Scientist: A valine sits right after a cysteine in a loop of our target, a ferredoxin from Mycobacteriales, facing an 82-residue minibinder.

The target is MKVRVNPDRCVGNGICEAVAPELFIVEDDGQARLLVDDIPAAQHELATEAVQSCPAQALDILDTERRP

The starting binder is SVRRAIDELIEINMDLGRAYKADPKSAEARDAAKKFRAARDAVKKEIKDNADPNSPDDRKYVRIYKAMVRNGNRKIKKIENQ

Colleague: That is target Val11, in a site met by the binder's first and third helices. All structures and outcomes here are computed predictions, untested by experiment.

Scientist: What does Arg63→Lys/Arg74→Lys do? Arg63 hydrogen-bonds to target Ala18's backbone, and Arg74 packs and forms a salt bridge with target Asp28.

Colleague: Predicted affinity is about unchanged, so the starting design remains the current lead. Lys63 only grazes Ala18, but Lys74 keeps the bridge and binder Lys78 bonds to Asp28's backbone, perhaps compensating.

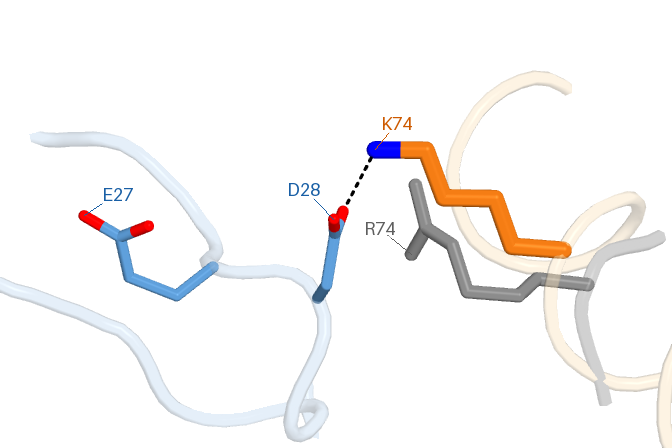
Arg74→Lys near target Glu27 and Asp28, with the old side chain gray, the new orange and target residues blue. Dashes in these pictures mark polar contacts in a single prediction; the discussion ignores those that don't recur across predictions.

Scientist: And Arg18→Thr/Lys60→Tyr? Arg18 brushes target Val11, while Lys60 forms a salt bridge with target Glu49.

Colleague: Computed binding holds level, and neither mutation is kept. Tyr60 hydrogen-bonds to Glu49 and rests against target Val19, while binder Ile64 loses target Ala18. The salt bridge appears replaceable.

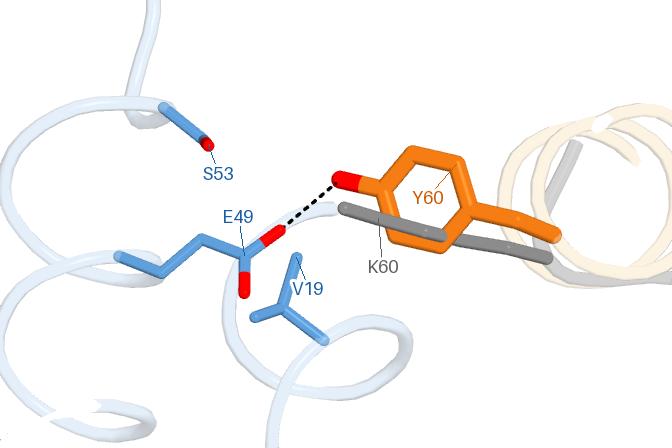
Lys60→Tyr near target Val19, Glu49 and Ser53.

Scientist: What about Met14→Val/Lys60→Ser/Lys75→Arg? Met14 lies against target Val11, Pro55 and Ala56, and Lys75 bonds to the backbone of target Val11 and Gly12.

Colleague: Predicted affinity falls, with no reliable binding arrangement. Valine may be too short to span that nonpolar patch, though the mutations cannot be separated.

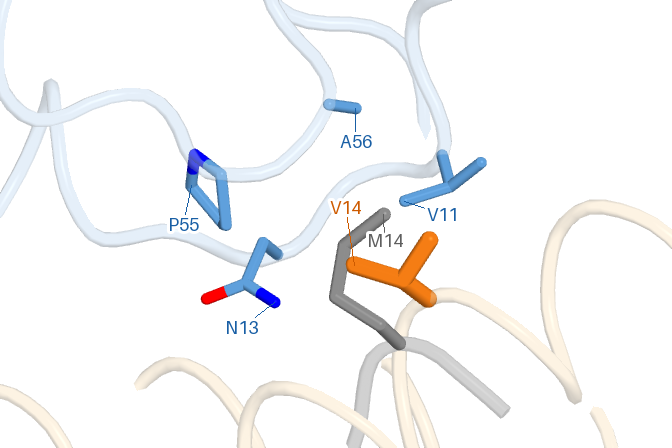
Met14→Val near target Val11, Pro55 and Ala56.

Scientist: How does Gly17→Glu/Arg63→Tyr/Ala67→Leu fare? Gly17 skims target Val11, Arg63 bonds to target Ala18, and Ala67 sits against target Gly14.

Colleague: Computed binding goes down sharply, and the complex becomes uncertain. All three bring bulkier groups near the target, so crowding is plausible.

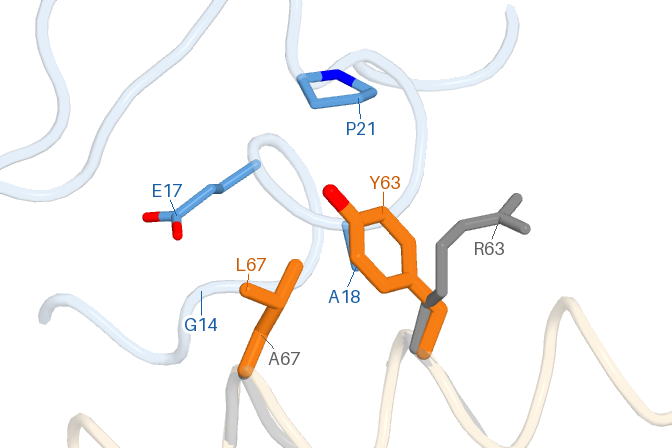
Ala67→Leu/Arg63→Tyr laid onto the earlier pose, near target Gly14, Glu17 and Ala18.

Scientist: Suppose the step is Met14→Ser/Lys60→Met/Met68→Asn? Met14 covers the target's Val11 patch, Lys60 pairs with target Glu49, and Met68 contacts target Ile15.

Colleague: Predicted affinity decreases, and no convincing placement emerges. Two methionines become small polar residues, which probably cover nonpolar surface poorly.

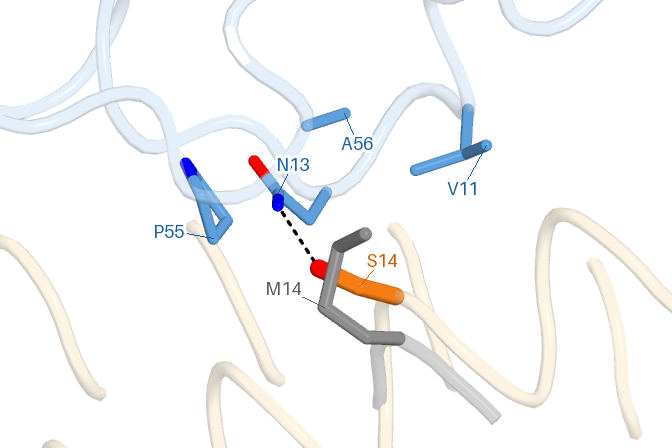
Met14→Ser near target Val11, Pro55 and Ala56.

Scientist: What happens with Lys21→Ile/Arg74→Lys? Lys21 hydrogen-bonds to the backbone of target Pro7, Asp8 and Cys10, and Arg74 pairs with target Asp28.

Colleague: Computed binding goes down. Ile21 leans on target Val11 but has no amino group to offer those backbone carbonyls. Lys74 keeps its bridge and was tolerated earlier, so position 21 is the likelier cause.

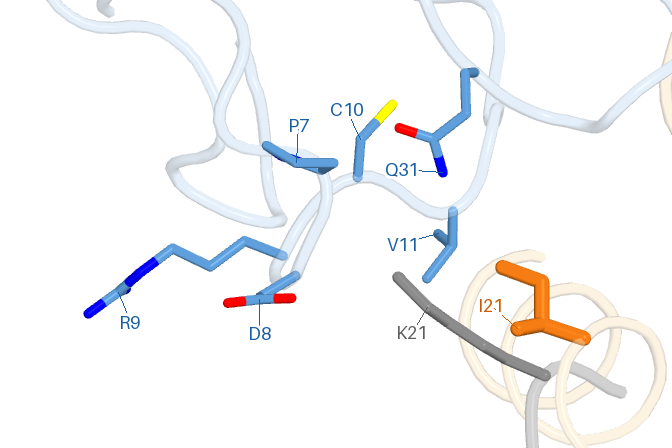
Lys21→Ile near target Pro7, Asp8, Cys10 and Val11.

Scientist: And Ile6→Val/Lys60→Arg? Ile6 has no lasting target contact, while Lys60 has its bridge to target Glu49.

Colleague: Predicted affinity hardly moves, and the current lead stays. Arg60 keeps the bridge and adds a hydrogen bond to target Ser53, suggesting extra polar contacts there are worth little.

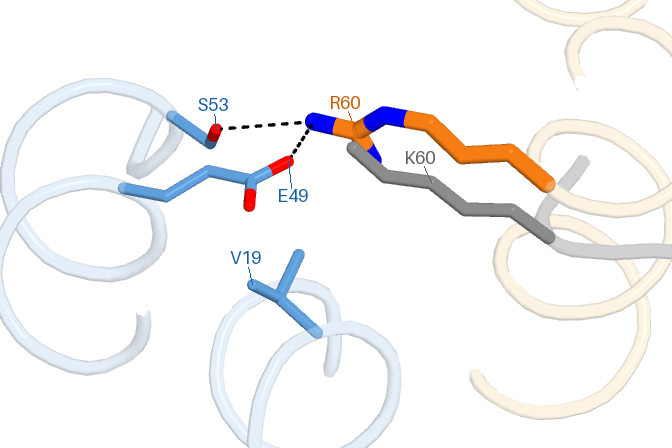
Lys60→Arg near target Val19, Glu49 and Ser53.

Scientist: What of Lys21→Leu/Arg70→Ser? Lys21 holds the target loop's backbone, and Arg70 forms a salt bridge with target Glu17.

Colleague: Predicted affinity falls. Leu21 touches target Val11 and Gly30, Ser70 makes no stable contact, and binder Ile64 leaves target Ala18. The new packing apparently cannot replace the lost polar interactions.

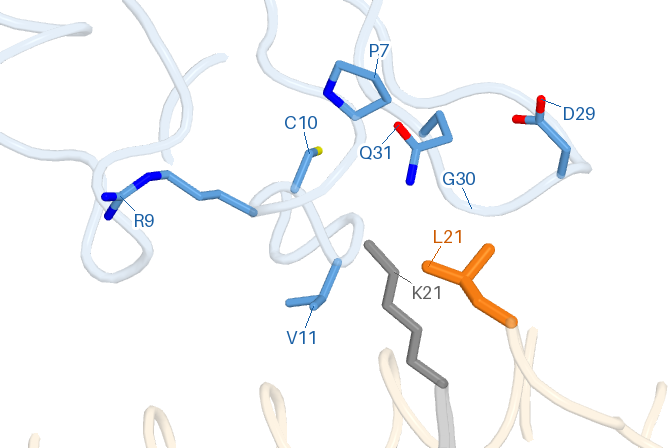
Lys21→Leu near target Pro7, Cys10, Val11 and Gly30.

Scientist: Consider Arg18→Pro/Arg70→Met/Arg74→Tyr. Arg18 grazes target Val11, and the other two pair with target Glu17 and Asp28. What follows?

Colleague: There is a large decrease in predicted affinity, with no dependable pose. Both acids lose their positive partners, and proline may distort the first helix, so either effect could be responsible.

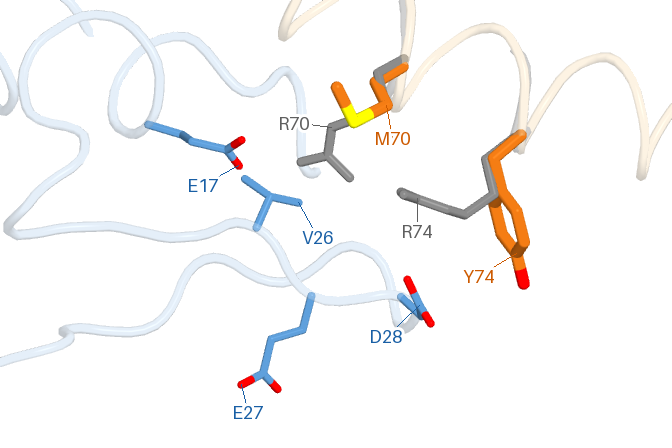
Arg74→Tyr/Arg70→Met laid onto the earlier pose, near target Glu17 and Asp28.

Scientist: How about Gly17→Thr/Lys21→Val/Asn71→His? Gly17 and Lys21 face the target's Val11 loop, and Asn71 rests on target Val26.

Colleague: Computed binding goes down steeply, leaving the arrangement unresolved. Valine cannot make lysine's hydrogen bonds, and threonine and histidine may crowd the interface.

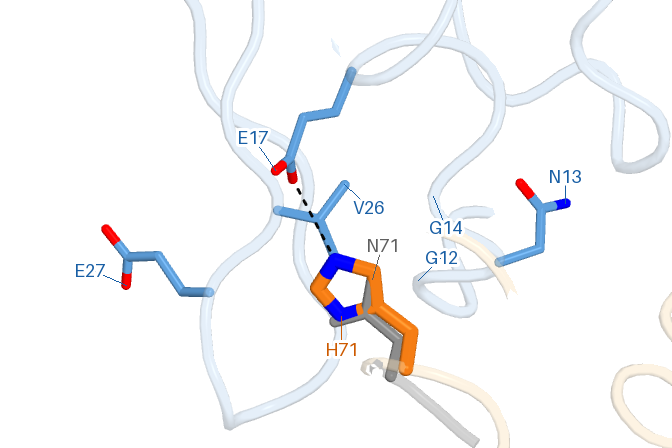
Asn71→His near target Gly12, Asn13 and Val26.

Scientist: And Asn13→Asp/Lys60→Leu/Ala67→Ile? Binder Asn13 brushes the target's own Asn13, Lys60 pairs with target Glu49, and Ala67 meets target Gly14.

Colleague: Predicted affinity rises, making this the current lead. Ile67 spans target Gly14, Glu17 and Ala18, Asp13 settles against target Asn13, and Leu60 grazes Ala18. Binder Asn71 gains a bond to target Gly12's backbone, although binder Lys21 and Lys75 each lose a bond and Met68 leaves target Ile15. Isoleucine may fill space that alanine left empty, but no mutation is tested alone.

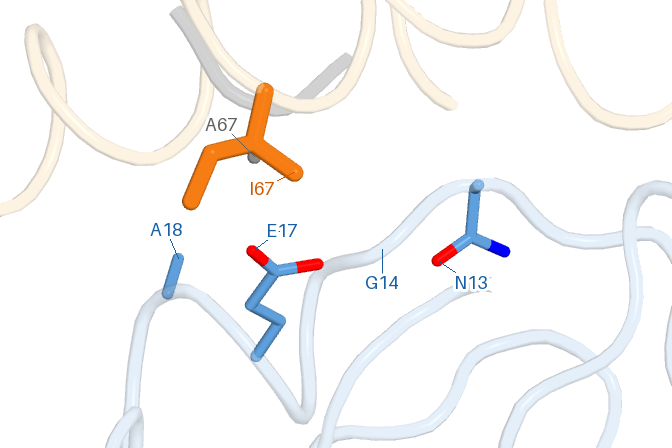
Ala67→Ile near target Gly14, Glu17 and Ala18.

Scientist: What does Asp13→Glu/Leu60→Ser/Ile67→Pro do? Asp13 touches target Asn13, Leu60 skims target Ala18, and Ile67 covers target Gly14, Glu17 and Ala18.

Colleague: Predicted affinity decreases greatly, without a trustworthy complex. Proline lacks the backbone hydrogen a helix needs, so it may disrupt the third helix while also giving up isoleucine's packing.

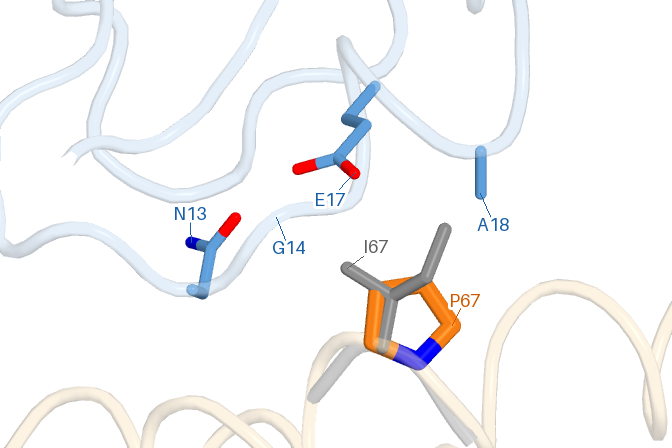
Ile67→Pro near target Gly14, Glu17 and Ala18.

Scientist: What about Lys25→Ala/Ile64→Met? Lys25 is in a loop with no lasting target contact, and Ile64 contacts target Ala18.

Colleague: Computed binding goes up, and both mutations join the current lead. Met64 reaches target Ile15 as well as Ala18, binder Met68 regains Ile15, and binder Lys21 recovers its bond to target Asp8. Methionine's flexible reach probably suits this nonpolar surface, though Ala25 could help indirectly.

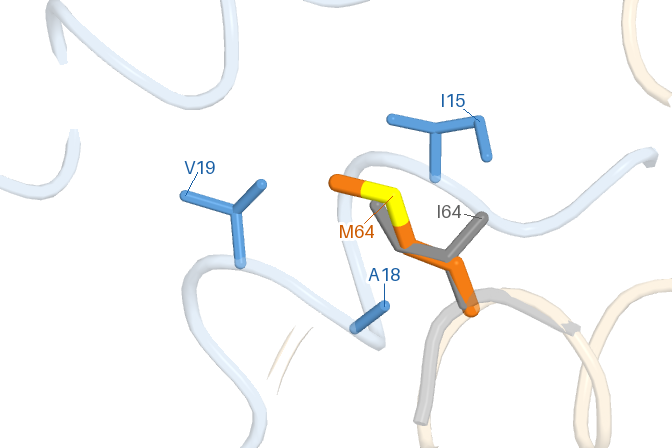
Ile64→Met near target Ile15, Ala18 and Val19.

Scientist: And Gly17→Tyr/Met64→Ile? Gly17 lies lightly against target Val11, and Met64 covers target Ile15 and Ala18.

Colleague: Predicted affinity falls a long way. Ile64 keeps both contacts, but Tyr17 presses on Val11, binder Met14 loses that valine, and binder Lys21 loses target Pro7 and Asp8. The ring may wedge the loop away, consistent with the declines in both other Gly17 variants.

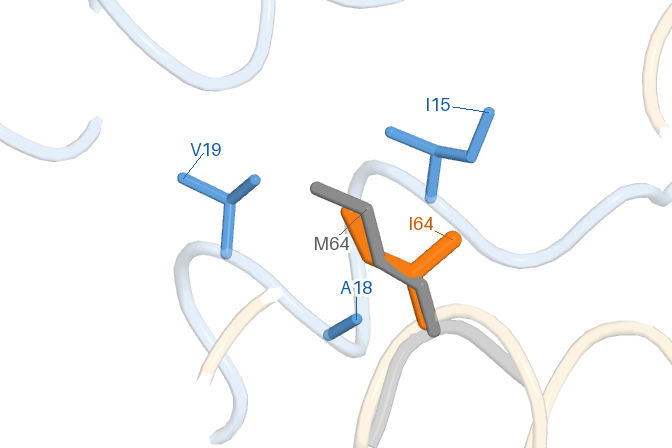
Met64→Ile near target Ile15, Ala18 and Val19.

Scientist: How does Met14→Tyr/Lys21→Met/Ile67→His turn out? Met14 and Lys21 both touch target Val11, Lys21 also bonds to that loop's backbone, and Ile67 covers target Gly14, Glu17 and Ala18.

Colleague: Computed binding goes down markedly. His67 keeps those contacts and hydrogen-bonds to Glu17, but Tyr14 misses Val11, Met21 makes no backbone bonds, and binder Arg74 loses its bridge to target Asp28. Those losses probably outweigh the new bond.

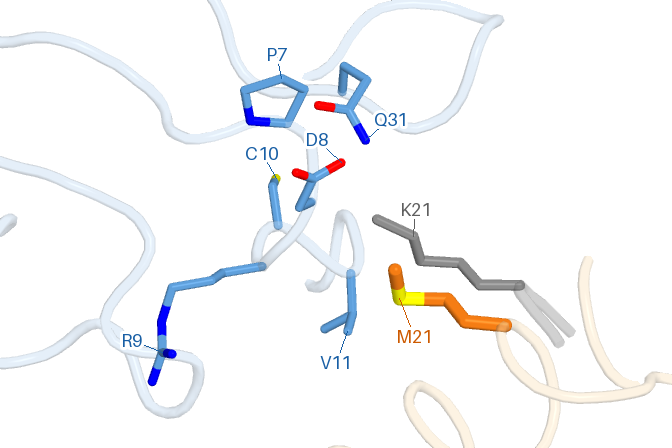
Lys21→Met near target Pro7, Asp8, Cys10 and Val11.

Scientist: What about Lys21→Arg/Leu60→Lys/Asn71→Arg? Lys21 holds the target loop, Leu60 now touches target Val19, and Asn71 contacts target Val26 and bonds to the backbone of target Gly12 and Asn13.

Colleague: Predicted affinity decreases sharply, and no placement is reliable. Lys60 was compatible with earlier poses, so suspicion falls on the arginines, which may be too large for these backbone sites.

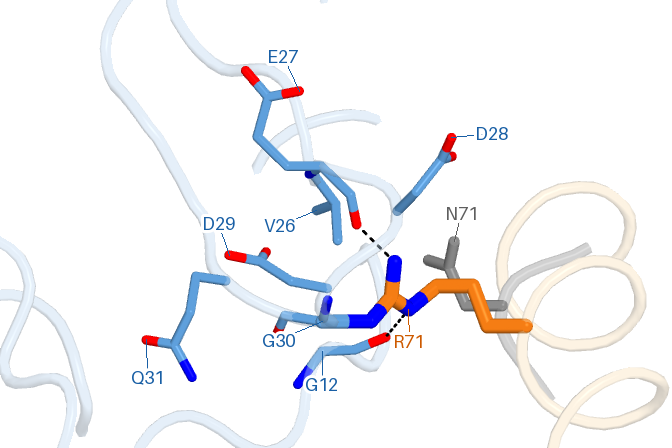
Asn71→Arg near target Gly12, Val26 and Asp28.

Scientist: Which design is best overall?

Colleague: The one carrying Asn13→Asp/Lys25→Ala/Lys60→Leu/Ile64→Met/Ala67→Ile. Its predicted affinity increases greatly over the start, and its interface is modelled with confidence.

Its sequence is SVRRAIDELIEIDMDLGRAYKADPASAEARDAAKKFRAARDAVKKEIKDNADPNSPDDRLYVRMYKIMVRNGNRKIKKIENQ

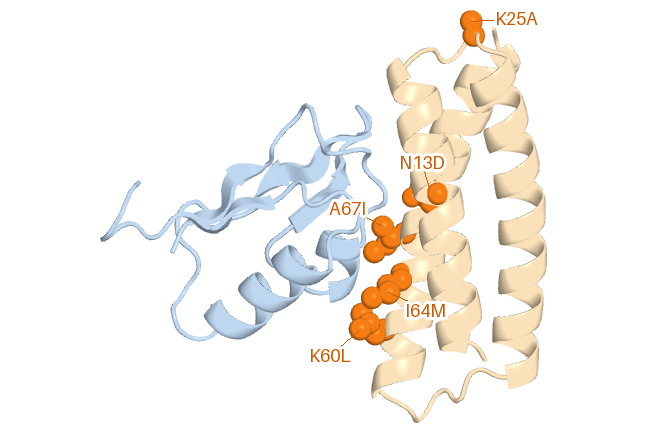
The final complex, target pale blue and binder pale orange, with side chains that differ from the start as orange spheres.

Scientist: So what does this target want from a binder?

Colleague: The predictions favor a nonpolar core. Binder Ile10 and Met14 cover the target patch formed by Val11, Ile15, Pro55 and Ala56, while binder Met64, Ile67 and Met68 cover the stretch from target Asn13 to Ala18. Around it, they favor Lys21 and compact Asn71 bonding to the target loop's backbone, and positive side chains at binder positions 70 and 74 facing target Glu17 and Asp28. Binder position 60 is more forgiving.

Since mutations always came in groups, individual roles remain inferences. Still, the predictions argue against replacing the binder's Lys21, shortening its Met14, adding a side chain at its Gly17, or putting proline into either contact helix.